# Mutational analysis of a minibinder against a NUDIX hydrolase

## The starting design and its interface

The starting design was a helical minibinder of 91 residues with an aspartate-rich N-terminal loop, directed against a NUDIX hydrolase from the Rhizobium/Agrobacterium group. All structures and binding outcomes described here were computational predictions, not measurements.

Target sequence: MLDEREKASAVTEAEVQQAGAICLRRSKRELQVLLVTSRRTGRWGLPKGHVEPDETTAEAAAREAFEEGGVRGKVSDQPFGSFHYVKGSPGRAYRVTAHVLVARSSSKLFPEQQVRRTKWFPIDQAVREAANPGLQDLLSKLAHEPICQTMAPHR

Starting design: DDDDDDDDDASEADKLEAAIQLLEQFKRQARKLRRLFEASSGTPEDYEDFRENAELLLKAYLRAIKKQGLEKEKLAEFEKAMKEAYDKVLQ

Folding the sequences together gives this model.
Amino acid sequence: MLDEREKASAVTEAEVQQAGAICLRRSKRELQVLLVTSRRTGRWGLPKGHVEPDETTAEAAAREAFEEGGVRGKVSDQPFGSFHYVKGSPGRAYRVTAHVLVARSSSKLFPEQQVRRTKWFPIDQAVREAANPGLQDLLSKLAHEPICQTMAPHR
Amino acid sequence: DDDDDDDDDASEADKLEAAIQLLEQFKRQARKLRRLFEASSGTPEDYEDFRENAELLLKAYLRAIKKQGLEKEKLAEFEKAMKEAYDKVLQ
């Protein structure tokens, strides 16, 4: 009787769709990524949240960059990649579609300022500081992109 | 627990208090944004930056107040108050 129940249990629940922003800026020829803390555990991750019914993932990523990190900029229409996490009991799977956003400005006046810390990390440090392993892999991939390699520090 | 944006179920009184705090936070941030613009050079670019930030603040706070789960009539009251405060900042 294992086969039929195993097949039924292999049907996965749909992942909750979220979008997040990989906010990039240049500071003294150093490429930096914005990370924000999670609200409850204070761990570093991307600004991210649920995609609204009338939004693209790019639009949601840009909105979350402002709401959670105070960052405005130009968001890429194409996702760079995605990562997932599980939350709750029983666990619910979430997929975060990540878009690169080239920062134009940073504001200290944003809605979640009181409950989130934000920090710009050099990209290699952001890879180490990100809490989610899928996010670490995504940032490591980004660090090897041509845009990031042309920003290598002069010697 | 990562990036938990969900609010726990709360009493109607708790939801109302959270909404009041959101409205007051919006007012404070919008007024500060106006003061930063008034202290700027006042170029058309400075004004456009101010307008963009103010609109983004309004949209974000309207979304946050919707998440409080207020009854529709109360939600409409807070939305109206927030939009009135926004209009005042832009005058």

In the binder's N-terminal loop, D2 and D3 formed salt bridges with target R43 and R116, respectively. Helix 1 laid Q29, K32 and L33 against target L109, and Q29 also hydrogen-bonded to the backbone of target F110. On helix 2, D49, E52 and N53 gathered around target R72, L56 and L57 covered target F66, and A60 and Y61 met target P111. Binder R63 paired with target E67 while lying close to the like charge of the target's own R63.

Each candidate was made by mutating the working design, meaning the best design up to that point, and was compared with it. All mutations were in the binder.

## The acidic loop and helix 2

The first candidate carried D5E, at a loop aspartate that only grazed target R39 and K87. With this mutation, binding was predicted to improve, and it entered the working design. E5 made no lasting target contact, although binder R63 gained a salt bridge with target E52. Any benefit was probably indirect, since the new side chain's contacts did not explain it.

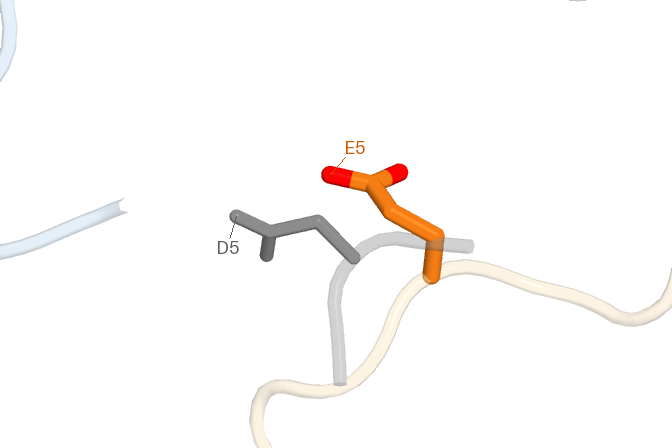
Close-up of D5E with the old binder laid onto the new pose and no target residue near enough to draw; in the close-ups, old side chains are gray, new ones orange and target residues blue. Each close-up shows one of several predicted models, with close polar atoms joined by dashes; only those that persist from model to model count as bonds in the text.

Y61F removed the hydroxyl from the helix 2 tyrosine that rested against target P111. The modelled complex was far less tight than that of the working design, and the mutation was dropped. No reliable placement of the binder emerged. Phenylalanine keeps the ring that can stack on proline, so the earlier contact offered no clear explanation.

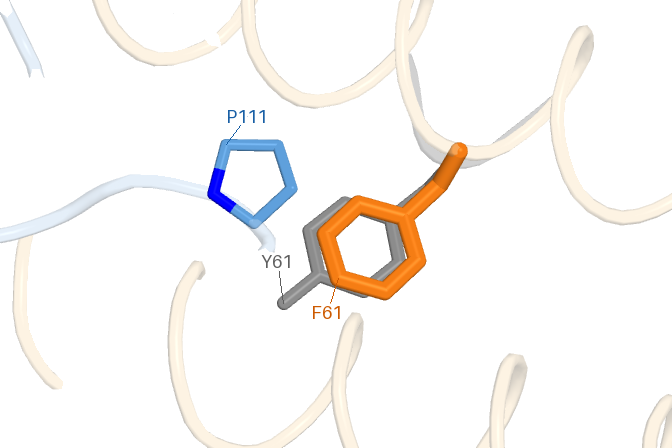
Close-up of Y61F with target P111.

D49E lengthened the acidic side chain that formed a salt bridge with target R72. This variant was predicted to bind far less strongly and was discarded. Its position on the target was also uncertain. The extra methylene may have fitted poorly beside the arginine, and conserving the charge was evidently not enough.

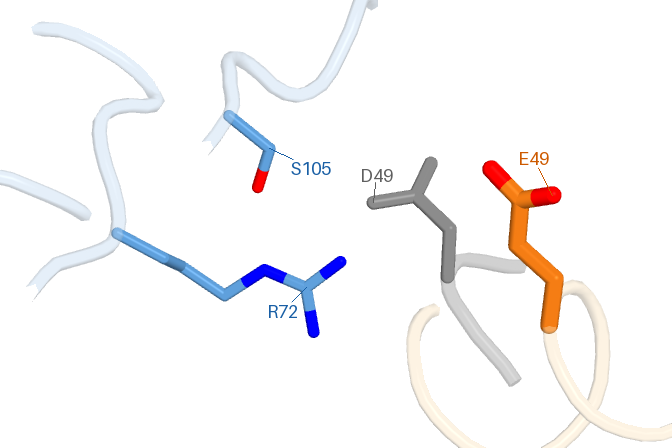
Close-up of D49E with target R72 and S105.

The next candidate was D2E/S41G/Y61F. Binder D2 now brushed target R39, S41 had no stable target contact, and Y61 lay on target P111. Predicted binding was far weaker, and the set was not kept. E2 formed a salt bridge with target R43, G41 remained out of contact, F61 still met target P111, and binder D4 gained a backbone hydrogen bond to target K87. These contacts did not account for the loss, although Y61F, already unfavorable alone in this background, may have contributed.

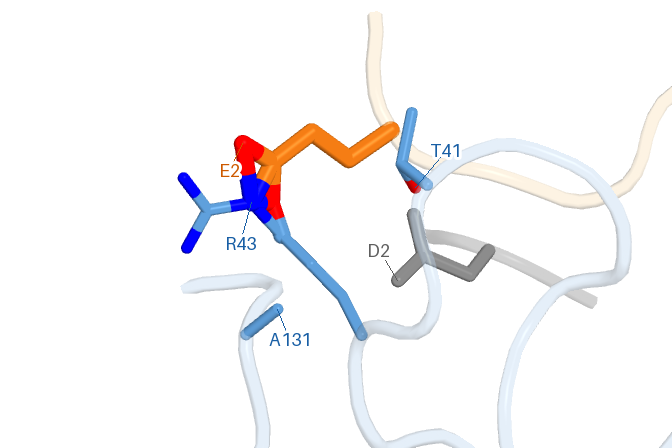
Close-up of D2E, the old binder laid onto the new pose, with target T41, R43 and A131.

D2Q/N53E/L57F altered the same loop aspartate, the asparagine hydrogen-bonded to target R72, and the leucine nestled among target F66, F110 and P111. With these mutations, the expected result was a severe impairment, and the working design stood. The binder shifted, leaving Q2 in faint contact with target R43 and V86, and F57 against target F66 and L109. E53 formed a salt bridge with target R72, but binder D49 and E52 lost theirs, and binder Q29 lost a hydrogen bond to target Q113. A bulkier ring or crowded negative charges could have displaced helix 2; the candidate did not separate these possibilities.

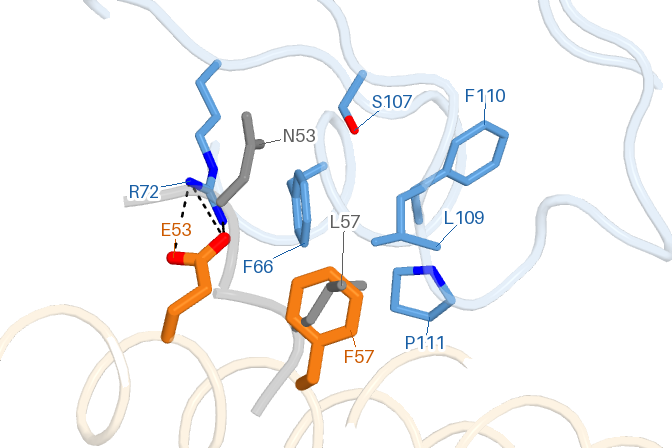
Close-up of L57F and N53E with target F66, R72, S107, L109, F110 and P111.

D3V replaced a loop aspartate that hydrogen-bonded to the backbone of target R39. The complex was computed to be less tight, and D3 was retained. V3 held no consistent contact with the target, presumably because a nonpolar side chain could neither accept that hydrogen bond nor complement the basic surroundings.

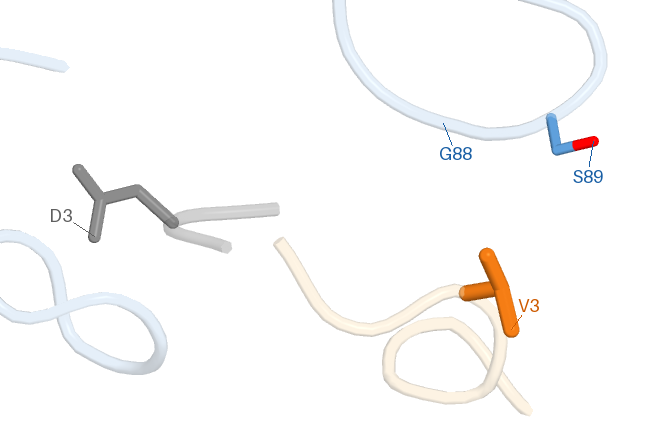
Close-up of D3V, the old binder laid onto the new pose, with target G88 and S89.

In D1E/D49S/R63N, the original D1 lightly touched target S38, K48, Y85 and K87, and D49 paired with target R72. Binder R63 bridged to target E52 and E67. The variant was predicted to bind far less strongly and was rejected. E1 and S49 made no persistent contacts, while N63 lay against target E67 and hydrogen-bonded to it. The binder moved, and helix 1 exchanged its contacts: Q29, for example, bonded to the backbone of target L109 instead of F110. Removing charges from both ends of the helix 2 contact surface plausibly loosened its register, though no single mutation could be blamed.

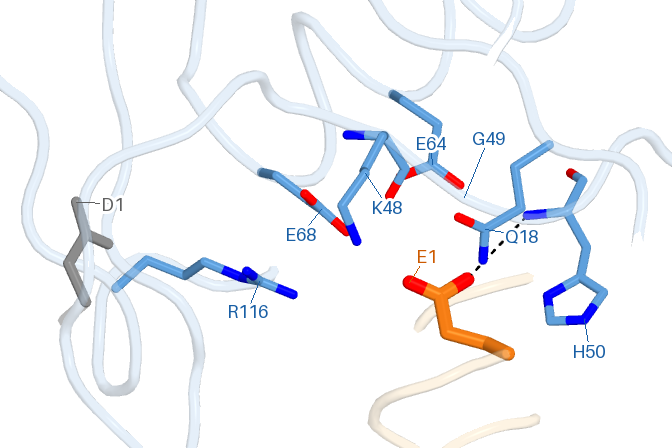
Close-up of D1E, the old binder laid onto the new pose, with target Q18, K48, G49, H50, E64, E68 and R116.

## The helical surface facing target F66 to P111

K32E/A64L/E84D changed a residue in each of three helices. K32 leaned on target L109, whereas A64 and E84 had no regular contact with the target. Predicted binding was tighter, and all three mutations passed into the working design. E32 kept the contact with target L109, D84 stayed clear of the target, and L64 reached target P111. Added nonpolar contact with the proline was a reasonable explanation, but A64L was never tested alone.

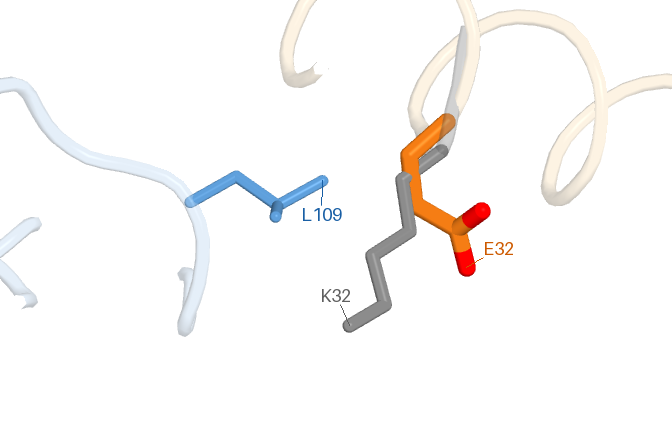
Close-up of K32E with target L109.

A60G removed the methyl group that sat against target E67. The prediction was an improvement in binding, and the mutation was carried forward. G60 only skimmed target E67 and P111, while binder L64 gained contact with target E112. Glycine usually costs helix stability, but here the smaller residue may have let the helix settle more closely against the target.

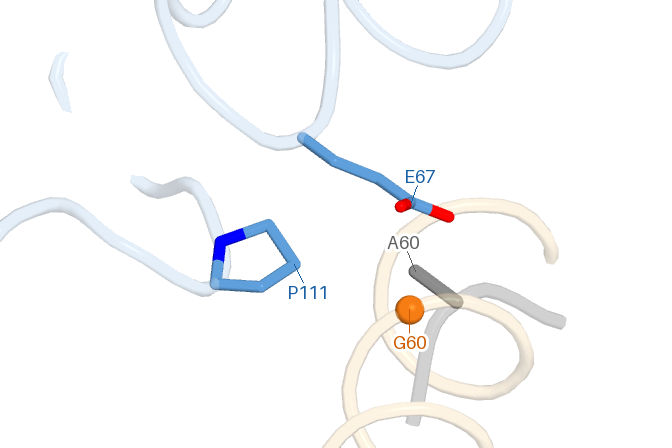
Close-up of A60G with target E67 and P111.

K59R exchanged one basic residue for another at a position in marginal contact with target E67. The modelled complex was about as tight as before, so K59 stayed. R59 was equally peripheral, which suggested that the guanidinium group had found no useful partner.

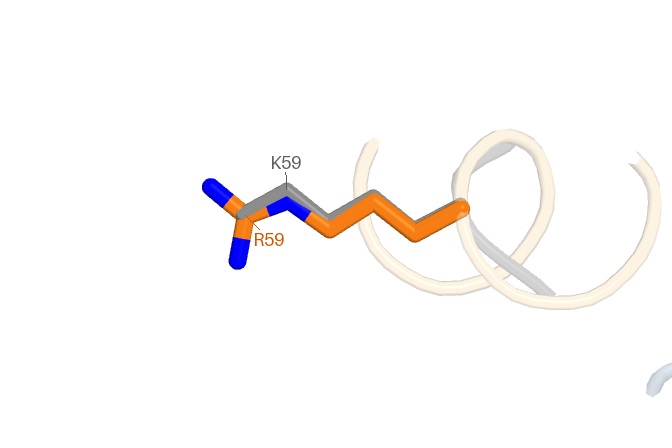
Close-up of K59R, with no target residue near enough to draw.

N53F/L57I/Y61F involved the hydrogen bond from N53 to target R72, the contacts of L57 with target F66, F110 and P111, and the ring of Y61 on target P111. The variant was expected to bind about as strongly as the working design and was not adopted. F53 lay against target F66 and S107, I57 kept F66 and F110, and F61 kept P111. Binder D49 lost its salt bridge with target R72, so new nonpolar contact may have offset lost polar interactions. The result also showed that Y61F could be tolerated in a different sequence context.

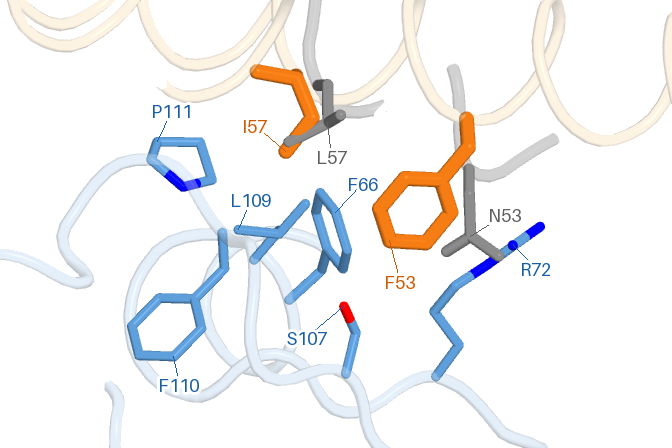
Close-up of L57I and N53F with target F66, R72, S107, L109, F110 and P111.

## The N-terminal loop and the contacts along helices 1 and 2

D4S took the charge from a loop residue that scarcely reached target K87. Predicted binding was essentially unchanged, and the working design was left as it was. S4 rested against target R40 instead, suggesting that this position did not depend on a carboxylate.

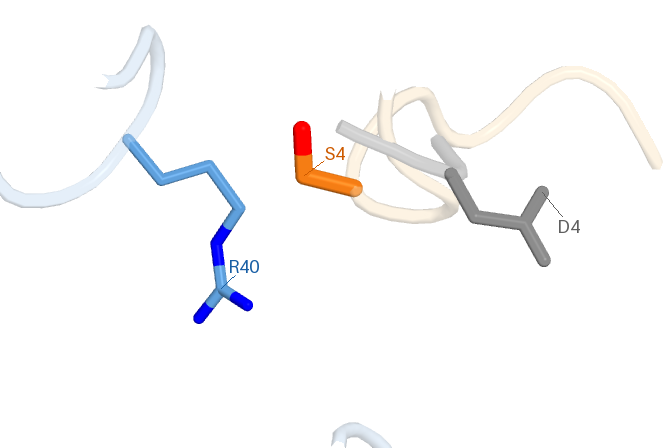
Close-up of D4S, the old binder laid onto the new pose, with target R40.

D2N/L57K/G60L followed. D2 now lay against target K87, L57 occupied the patch formed by target F66, F110 and P111, and G60 passed close to target E67 and P111. With these mutations, binding was predicted to be greatly impaired, and none was kept. The binder could not be placed with any certainty. A charge in the nonpolar patch and a large side chain at the close approach of position 60 were both plausible causes, and an effect of D2N could not be excluded.

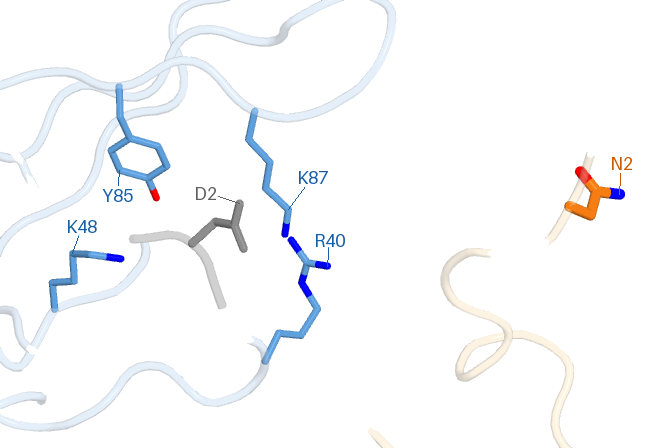
Close-up of D2N, the variant laid onto the earlier design's pose, with target R40, K48, Y85 and K87.

Q25N shortened a helix 1 side chain that lay against target Q114. The complex was computed to be about equally tight, and Q25 remained. N25 made only glancing contact with target Q114, implying that this interaction contributed little.

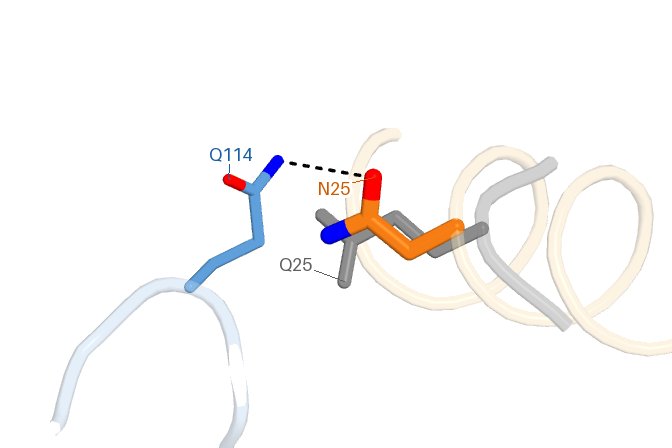
Close-up of Q25N with target Q114.

E5S replaced the loop glutamate, which by now brushed target R40. The variant was predicted to bind about as strongly and was not taken up. S5 formed no durable contact, consistent with the earlier gain at this position having been indirect and not reliant on negative charge.

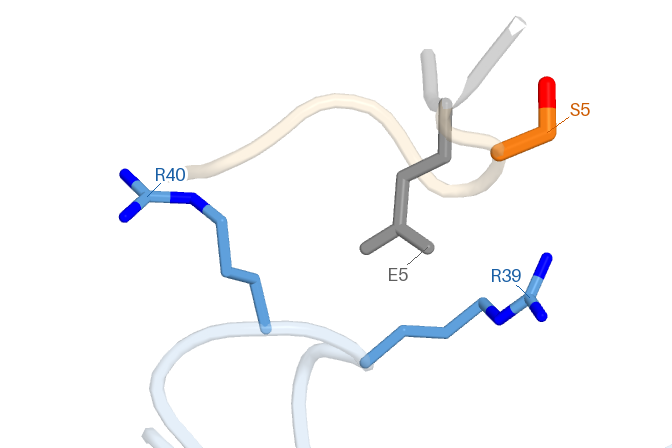
Close-up of E5S with target R39 and R40.

R63Y replaced the binder arginine that formed salt bridges with target E52, E64 and E67 while lying beside target R63. Predicted binding was far weaker, and the arginine was retained. Y63 hydrogen-bonded to target E52 and contacted target E52, R63 and E67. Elsewhere, binder D3 met target R40 and binder Y61 bonded to the backbone of target P111, but binder L64 lost target E112. The salt bridges probably outweighed any repulsion between the arginines, a reading that also fitted the candidate containing R63N.

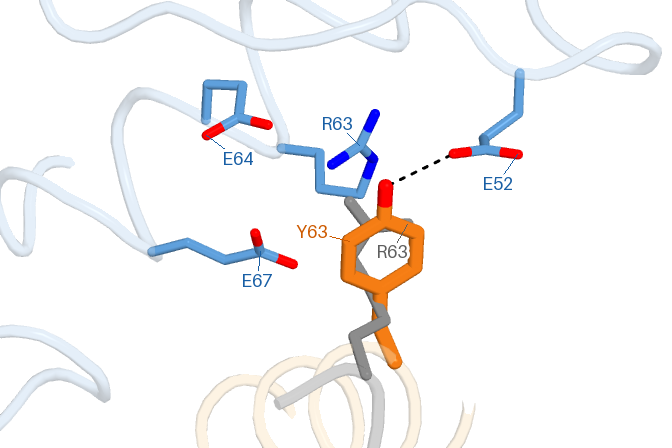
Close-up of R63Y with target E52, R63, E64 and E67.

## The resulting complex

The best design overall was the one completed by A60G, and it differed from the start by D5E/K32E/A60G/A64L/E84D. It was predicted to bind far better than the starting design, with a confidently modelled interface.

Final design: DDDDEDDDDASEADKLEAAIQLLEQFKRQARELRRLFEASSGTPEDYEDFRENAELLLKGYLRLIKKQGLEKEKLAEFEKAMKDAYDKVLQ

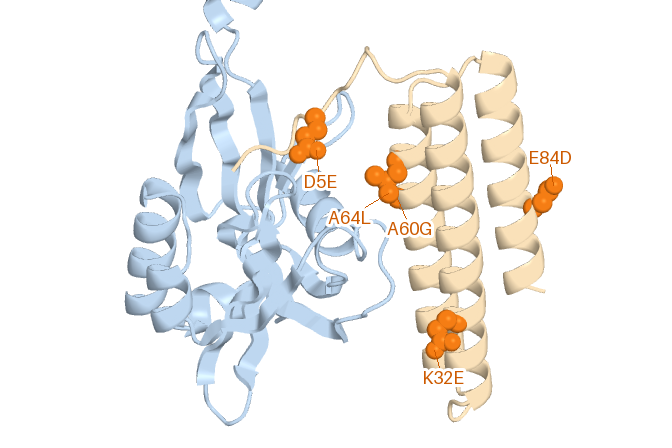
The whole final complex, with the target pale blue, the binder pale orange and the side chains that differ from the start as orange spheres.

## What the target wanted from a binder

The predictions favored a nonpolar core on helix 2, with L56 and L57 over target F66, and L57, Y61 and L64 around target P111. Position 57 accepted isoleucine in one combination, whereas candidates with phenylalanine or lysine there fared badly. Position 60 did best as glycine, and tyrosine was the safer ring at 61. On helix 1, Q29, E32 and L33 covered target L109, with Q29 bonded to the backbone of target F110.

Complementary charges flanked this core. The predictions favored arginine at binder position 63 facing the target's glutamates, aspartate at position 3 near target R39 and R116, and binder D49, E52 and N53 around target R72, although one candidate lost its polar bonds from positions 49 and 53 without a net cost. Binder positions 4, 5, 25 and 59 tolerated the modest polar changes tested on the final design. The changes to avoid were lengthening D49, making position 3 nonpolar, removing the positive charge at 63 and, less certainly, placing bulk at 60 or charge at 57.